# A nanobody against a glutaredoxin domain from Catonella

The starting design is a nanobody that meets its target, a glutaredoxin domain-containing protein from Catonella, mainly through CDR3, with support from CDR1 and CDR2. All structures here are computed, and effects on binding are judged from those models rather than measured.

Target sequence: MITIYGSAMCPDCQNCKYNFDKYGVEYKFLDVHTNLQYLKEFLYHRDTNPVFDRLKKVYDICYPACIDEDGTVFTDWETYLRNKGLEPVYLA

Starting design: DVQLVESGGGLVQPGGSLRLSCAASGRTGSILGTGWFRQAPGKEREFVVAISWDGSTKDAVSLEGRFTISRDNAKNTVYLQINSLRPEDTAVYYCASSKRDSLYAFLYEDFLAYWGQGTLVTVSS

Predicted structure:
Amino acid sequence: MITIYGSAMCPDCQNCKYNFDKYGVEYKFLDVHTNLQYLKEFLYHRDTNPVFDRLKKVYDICYPACIDEDGTVFTDWETYLRNKGLEPVYLA
Amino acid sequence: DVQLVESGGGLVQPGGSLRLSCAASGRTGSILGTGWFRQAPGKEREFVVAISWDGSTKDAVSLEGRFTISRDNAKNTVYLQINSLRPEDTAVYYCASSKRDSLYAFLYEDFLAYWGQGTLVTVSS
């Protein structure tokens, strides 16, 4: 089960959830705008994992932040799917 | 795949106005921002203005408000309105799109996922 930090308002988070639902990827979505503890957990990952370093230089919000069961942190959910042979789709 | 096609370039007189269009097709749901660049003869390509999915905008400081960006979501088209045209505005104008949720990404061309082929604007003297 993947833990996802993000926002229901963010189009990239919406597309990520849509694809994970479509392809049966098990996840829980933690909306950081609804709970300060979720926000603190998100900021820990954003501020400590090098996967976000380049994005922070351009003030990217870094949503979605995805944490796999083994603790691997990623934000490129498209590549995650392609590595499983699954092609991303996008909401209009 | 996303394809971007600019249109609306041409020959205009100083003081005139022109509207450029950037039409997007393909997997346009992957786009979080669209912006305009220009390249004058013998110069490096420079950022002009960009608009985000939420309607916020960022422009190059030196442009004095003569360049206005807008978006028509129903047509998947972004527009650049250029007013009070000057000879130094002569350039090839390009649109480009970002998959990142930040207008600051337009300051770094390697963040931009898709580019159009450009449309020429010539301001006569």
């Amino acid at each position: 089960m993947i833990t996802i930090y993000g926002s229901a308002m963010c189009p990239d988070c919406q597309n990520c959830k849509y694809n994970f639902d479509k392809y049966g990827v098990e996840y829980k979505f933690l909306d950081v705008h609804t709970n300060l503890q979720y926000l603190k957990e998100f900021l820990y990952h954003r501020d400590t994992n090098p996967v976000f370093d380049r994005l922070k230089k351009v003030y990217d919000i870094c949503y979605p932040a995805c944490i796999d069961e083994d603790g691997t942190v990623f934000t490129d959910w498209e590549t995650y799917l392609r590595n499983k042979g699954l092609e991303p789709v996008y909401l209009a | 795949d996303v394809q971007l096609v600019e249109s609306g370039g041409g020959l205009v007189q100083p003081g005139g106005s022109l509207r450029l269009s950037c039409a997007a097709s393909g997997r346009t749901g992957s786009i979080l921002g669209t912006g305009w660049f220009r390249q004058a003869p013998g110069k490096e390509r420079e950022f002009v203005v960009a608009i985000s999915w939420d309607g916020s905008t960022k422009d190059a400081v030196s442009l004095e408000g003569r360049f206005t960006i807008s978006r028509d979501n129903a047509k998947n088209t972004v527009y650049l309105q250029i007013n009070s045209l000057r000879p130094e505005d002569t350039a090839v104008y390009y649109c480009a799109s970002s998959k990142r949720d930040s207008l600051y990404a337009f300051l770094y061309e390697d963040f931009l996922a898709y580019w159009g082929q450009g449309t020429l604007v010539t301001v006569s003297s």

Numbering is sequential along each chain and follows no antibody scheme. In CDR1, Arg27 and Ser30 rest against target Tyr90. Leu32, together with Trp53 of CDR2, covers target Pro11. In CDR3, Lys99, Arg100 and Asp110 form salt bridges with target Glu78, Asp60 and Arg54, respectively, while Tyr104, Tyr108 and Phe111 gather around target Val58.

Every replacement is made in the binder. Each trial is built on, and compared with, the working design, meaning the best design so far.

## The CDR1 edge and the middle of CDR3

In trial 1, what arginine 27 to phenylalanine does, basically, is leave predicted binding about as it was. Arg27 has mixed surroundings, pairing with target Glu87 but lying near the like charge of target Arg82. Phenylalanine gives up both, which may cancel out, and still touches target Tyr90. The backbone of binder Gly29 gains a hydrogen bond to target Asn15. The working design is unchanged.

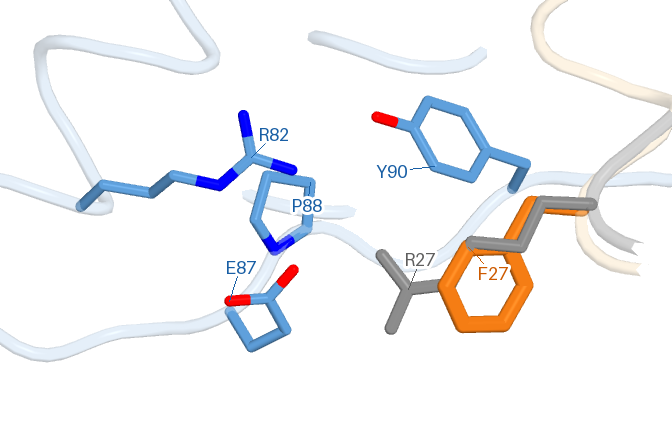
Arginine 27 to phenylalanine near target Arg82, Glu87 and Tyr90, with the old side chain gray, the new one orange and target residues blue. Only one of the repeated predictions is pictured each time, with dashes for its possible hydrogen bonds; only those that persist from model to model count as bonds in the text.

Trial 2 combines glycine 29 to aspartate with serine 102 to asparagine, and binding is expected to decrease. Asp29 reaches target Tyr90, which glycine only grazes. In CDR3, Asn102 keeps serine's hydrogen bond to the target Val58 backbone and adds one to target Asp60. Binder Arg100 gains a bond to the target Tyr63 backbone, but binder Asp101 leaves target Ile61. Extra hydrogen bonds evidently guarantee nothing, and neither replacement is kept.

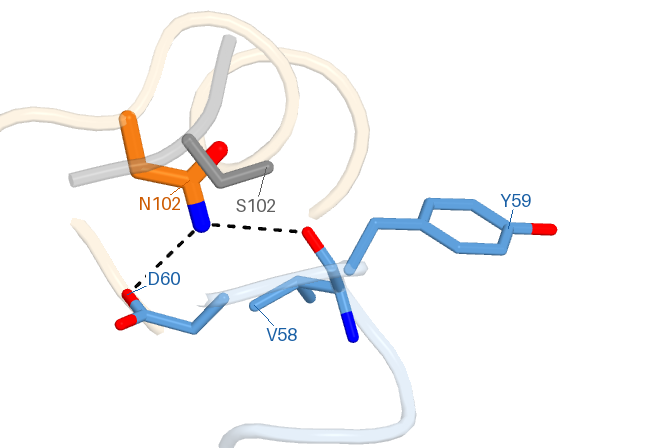
Serine 102 to asparagine, with target Val58, Tyr59 and Asp60.

In trial 3, glycine 29 to leucine with serine 102 to phenylalanine probably lowers affinity sharply, according to the model. The binder has no reliable placement, so new contacts cannot be read. Phenylalanine lacks serine's hydroxyl and may crowd the target backbone at Val58, but Leu29 could also be responsible. Both are dropped.

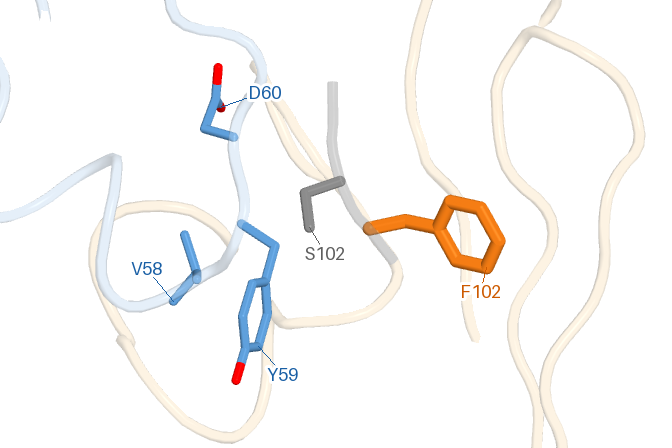
Serine 102 to phenylalanine, laid onto the earlier design's pose beside target Val58, Tyr59 and Asp60.

In trial 4, aspartate 101 to asparagine in CDR3 leaves predicted binding roughly where it was. Asn101 retains contact with target Ile61 and adds a backbone hydrogen bond to target Asp60, and the bond from binder Gly29 to target Asn15 reappears. These additions bring no clear gain, so Asp101 stays.

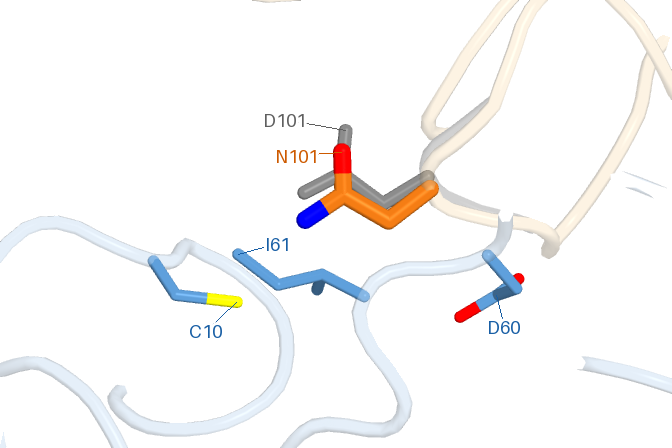
Aspartate 101 to asparagine, with target Cys10, Asp60 and Ile61.

In trial 5, arginine 27 to aspartate boosts predicted binding. As with phenylalanine, the contact with target Tyr90 survives, the interactions with target Glu87 and Arg82 disappear, and binder Gly29 bonds to target Asn15. The contacts therefore do not explain the difference. A negative charge may suit the neighborhood of Arg82, although no salt bridge forms. Asp27 enters the working design.

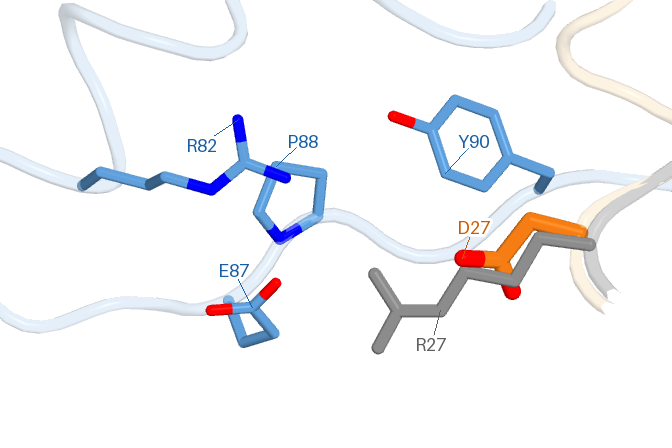
Arginine 27 to aspartate, with target Arg82, Glu87 and Tyr90.

## CDR3 along the Arg54 to Val58 helix

Trial 6 changes phenylalanine 111 to tryptophan, and binding is expected to fall. Phe111 lies against target Arg54 and Val58. Tryptophan keeps both and also reaches target Leu55, so lost contact is not the explanation. The larger ring may simply fit this helical surface less well. Phe111 stays.

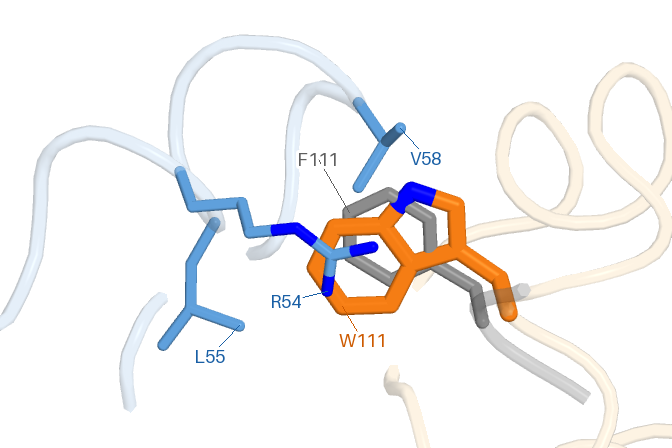
Phenylalanine 111 to tryptophan, with target Arg54, Leu55 and Val58.

Trial 7 makes leucine 32 to asparagine, tyrosine 104 to asparagine and phenylalanine 111 to leucine; per the model, affinity probably drops steeply. No dependable complex emerges. The original side chains cover target Pro11, Val58, Tyr59 and Arg54, so the set plausibly removes too much nonpolar surface at once. It is discarded.

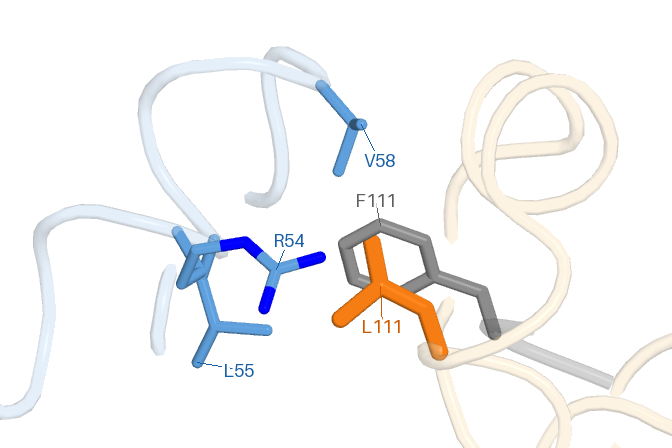
Phenylalanine 111 to leucine, with target Arg54, Leu55 and Val58.

In trial 8, aspartate 27 to serine, aspartate 101 to asparagine and tyrosine 108 to phenylalanine shift predicted binding unfavorably. Ser27 still meets target Tyr90, and Phe108 still meets target Val58. Asn101 bonds to target Asp60 and touches Ile61, both of which Asp101 only skims in the working design. Losing the charge at 27 or the hydroxyl at 108 may matter, but the contacts do not settle it. None is kept.

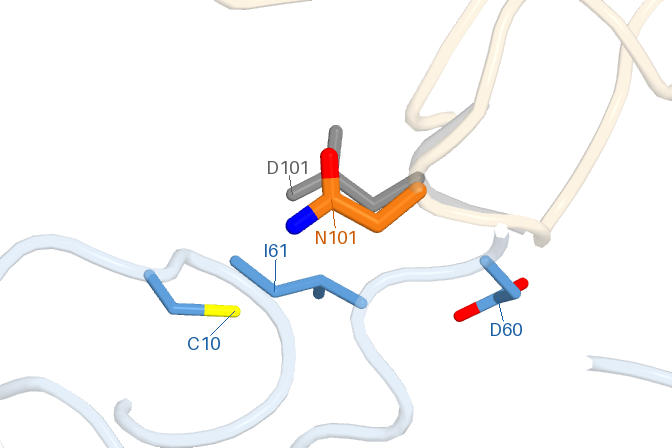
Aspartate 101 to asparagine, shown beside target Cys10, Asp60 and Ile61.

In trial 9, arginine 100 to leucine with aspartate 110 to tryptophan greatly reduces predicted binding. The model cannot place the binder with confidence. The pair removes the salt bridges to target Asp60 and Arg54, which nonpolar side chains cannot supply, though either replacement might dominate. Both are rejected.

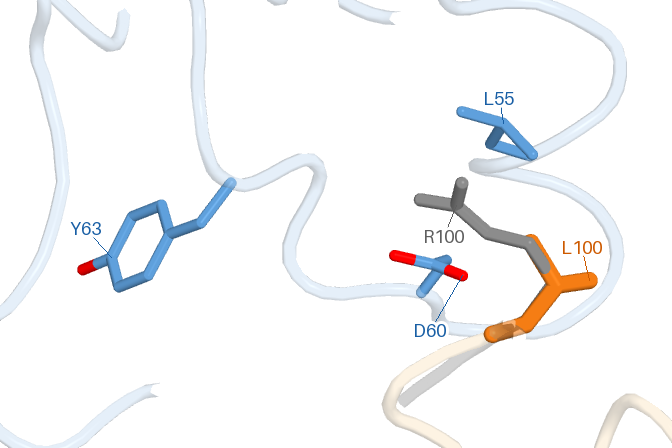
Arginine 100 to leucine, laid onto the earlier design's pose near target Leu55, Asp60 and Tyr63.

With serine 102 to arginine and phenylalanine 111 to leucine in trial 10, binding is expected to decrease greatly. Again the placement is uncertain. A long arginine may not fit where serine bonds to the target Val58 backbone, and leucine removes the ring beside that same valine. The working design stands.

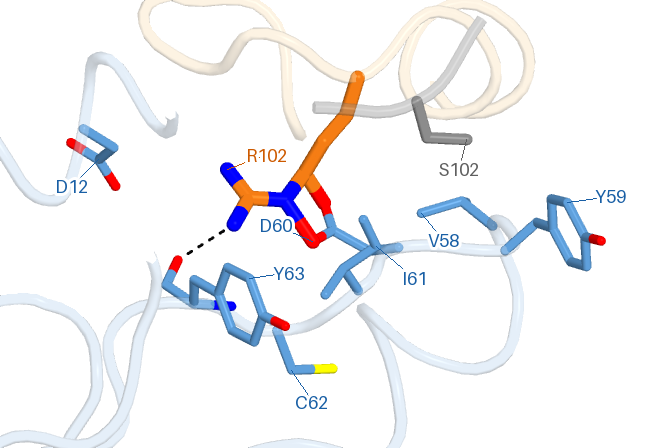
Serine 102 to arginine, with target Asp12 and the stretch from Val58 to Tyr63.

In trial 11, aspartate 101 to asparagine, tyrosine 104 to tryptophan and tyrosine 108 to glutamate probably raise affinity in the model. Asn101 again engages target Asp60 and Ile61. Trp104 offers a broader ring to the same target residues, Val58 and Tyr59, and Glu108 keeps contact with Val58. Binder Trp53 now reaches target Cys10, while binder Asp110 loses its salt bridge to target Arg54, suggesting that this bridge is dispensable. The credit belongs to the set, and all three are carried forward.

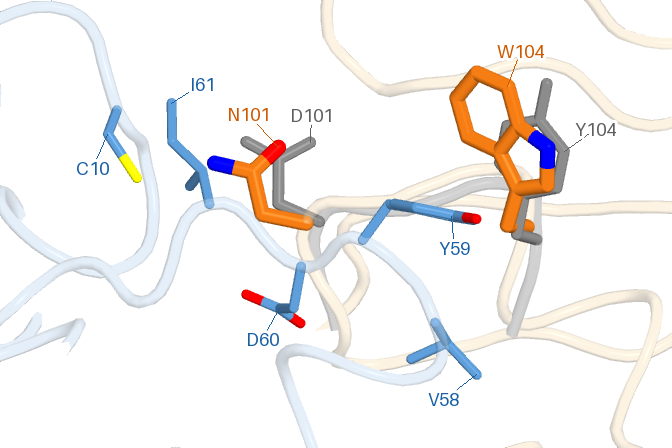
Aspartate 101 to asparagine and tyrosine 104 to tryptophan, with target Cys10 and Val58 through Ile61.

## CDR1 and the neighboring loops

In trial 12, glycine 29 to tyrosine with serine 52 to leucine shifts predicted binding favorably. Tyr29 keeps glycine's backbone bond to target Asn15, lays its ring against target Pro11 and Leu91, and hydrogen bonds to target Gln14. Binder Ala105 also comes to touch target Val58. Position 52, in CDR2, makes no lasting target contact with either side chain. Tyrosine is thus the likelier contributor, though an indirect effect of leucine remains possible. Both join the working design.

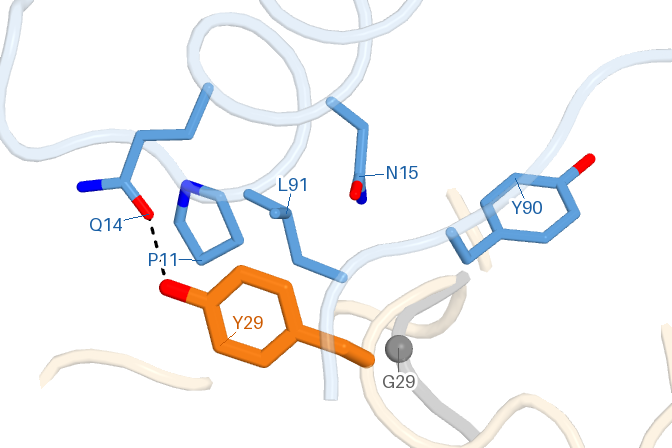
Glycine 29 to tyrosine, with target Pro11, Gln14, Asn15 and Leu91.

In trial 13, arginine 100 to proline, serine 102 to asparagine and phenylalanine 111 to isoleucine cut predicted binding severely. No trustworthy arrangement is found. Proline removes the charge facing target Asp60 and may distort CDR3, while the other replacements alter contacts with target Val58. The causes cannot be separated, and the set is dropped.

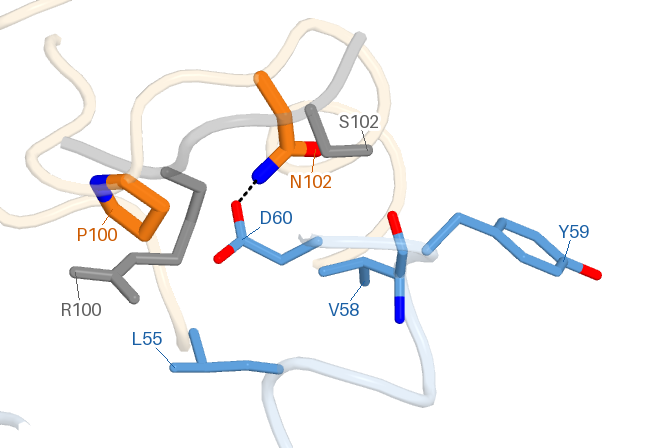
Serine 102 to asparagine and arginine 100 to proline, with target Leu55, Val58, Tyr59 and Asp60.

Trial 14 changes tyrosine 29 to leucine, and binding is expected to fall steeply. Leucine keeps the backbone bond to target Asn15 and touches target Leu91 and Ala92, but loses Pro11 and the bond to Gln14. This single replacement suggests that the site rewards tyrosine's ring and polar tip over nonpolar bulk alone. Tyr29 stays.

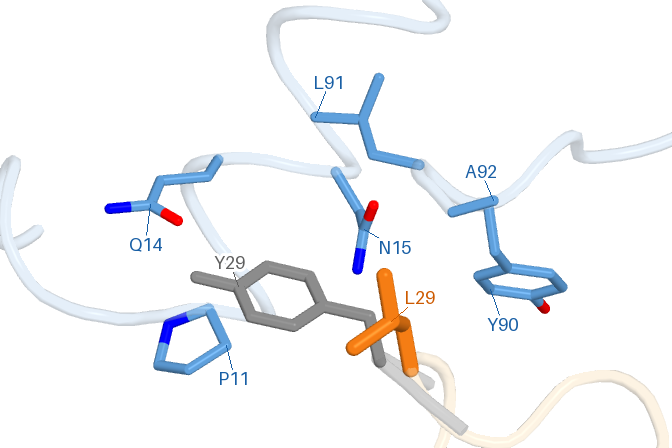
Tyrosine 29 to leucine, with target Pro11, Gln14, Asn15, Leu91 and Ala92.

## The flanks of CDR3

In trial 15, phenylalanine 111 to leucine probably lowers affinity a great deal, per the model. Leucine touches the same target residues, Arg54 and Val58, so the contacts alone give no reason. Since tryptophan also falls short, phenylalanine's size and flat shape seem to matter, and it stays. Leu111 could account for much of the loss in trials 7 and 10.

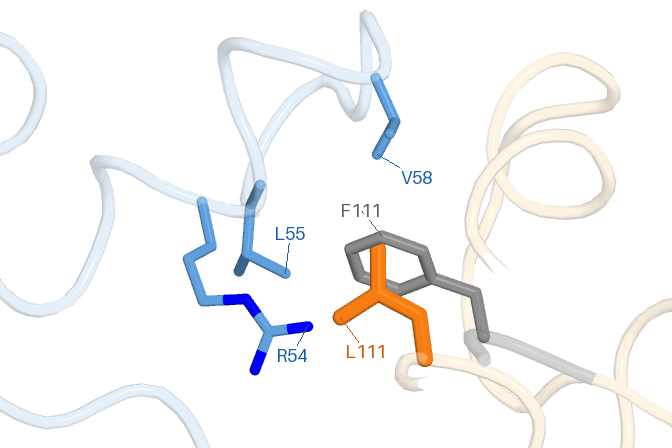
Phenylalanine 111 to leucine, shown against target Arg54, Leu55 and Val58.

In trial 16, serine 30 to valine, arginine 100 to glutamate and serine 102 to asparagine shift predicted binding very unfavorably. The model settles on no convincing complex. Glutamate would put a negative charge opposite target Asp60, a plausible source of repulsion. However, the serines beside target Tyr90 and Val58 change too. None is adopted.

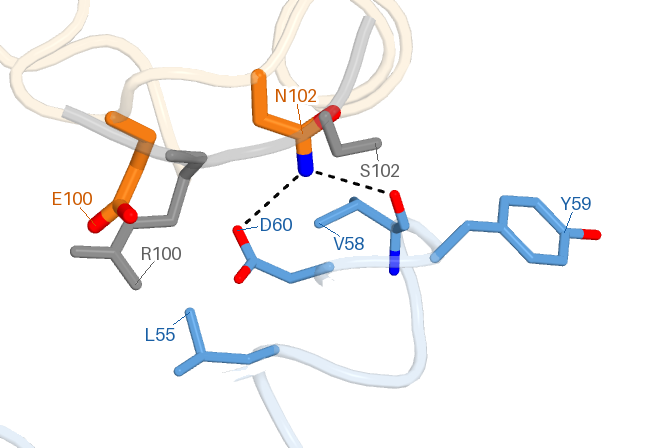
Serine 102 to asparagine and arginine 100 to glutamate, with target Leu55, Val58, Tyr59 and Asp60.

In trial 17, lysine 99 to leucine sharply reduces predicted binding. This one replacement leaves the binder without a reliable placement. Leucine cannot pair with target Glu78, suggesting that lysine's salt bridge helps anchor CDR3. Lys99 stays.

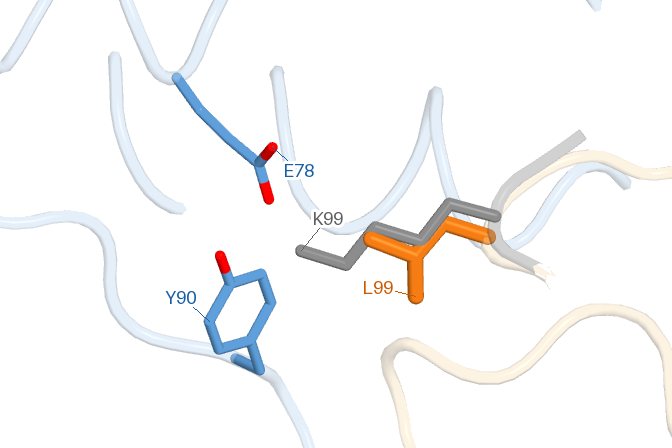
Lysine 99 to leucine, laid onto the earlier design's pose near target Glu78 and Tyr90.

## The resulting interface

The best design is the one from trial 12, carrying Asp27, Tyr29, Leu52, Asn101, Trp104 and Glu108. Its interface is modelled with confidence, and its predicted binding is far better than that of the starting design.

Final design: DVQLVESGGGLVQPGGSLRLSCAASGDTYSILGTGWFRQAPGKEREFVVAILWDGSTKDAVSLEGRFTISRDNAKNTVYLQINSLRPEDTAVYYCASSKRNSLWAFLEEDFLAYWGQGTLVTVSS

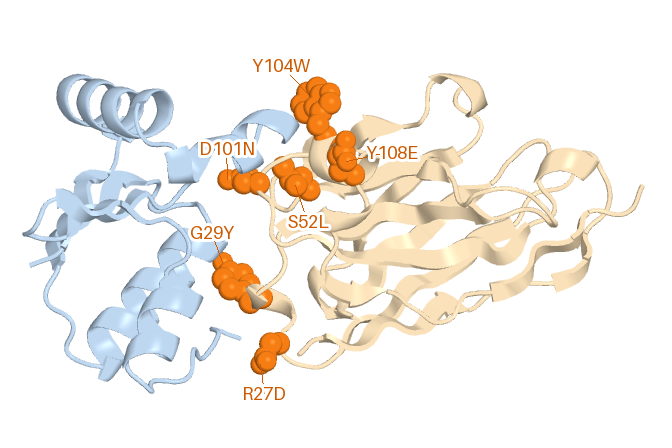
The whole final complex, with the target pale blue, the binder pale orange and side chains that differ from the start as orange spheres.

The predictions most clearly favor three binder residues: a positive Lys99 facing target Glu78, a medium-sized aromatic Phe111 against target Arg54 and Val58, and Tyr29 spanning target Pro11, Gln14 and Leu91. Leucine at any of these positions is predicted to be very costly, and tryptophan at 111 is also disfavored. Near target Arg82 and Tyr90, the models prefer aspartate at 27.

With evidence only from combined replacements, they also favor a positive Arg100 opposite target Asp60, a small polar Ser102 at the target Val58 backbone, and Asn101, Trp104 and Glu108 as a set. Binder Leu32 and Trp53 supply nonpolar cover for target Pro11. The predictions argue against stripping that cover, removing the positive charges at the start of CDR3, or enlarging position 102, and against choosing a replacement merely because it adds contacts.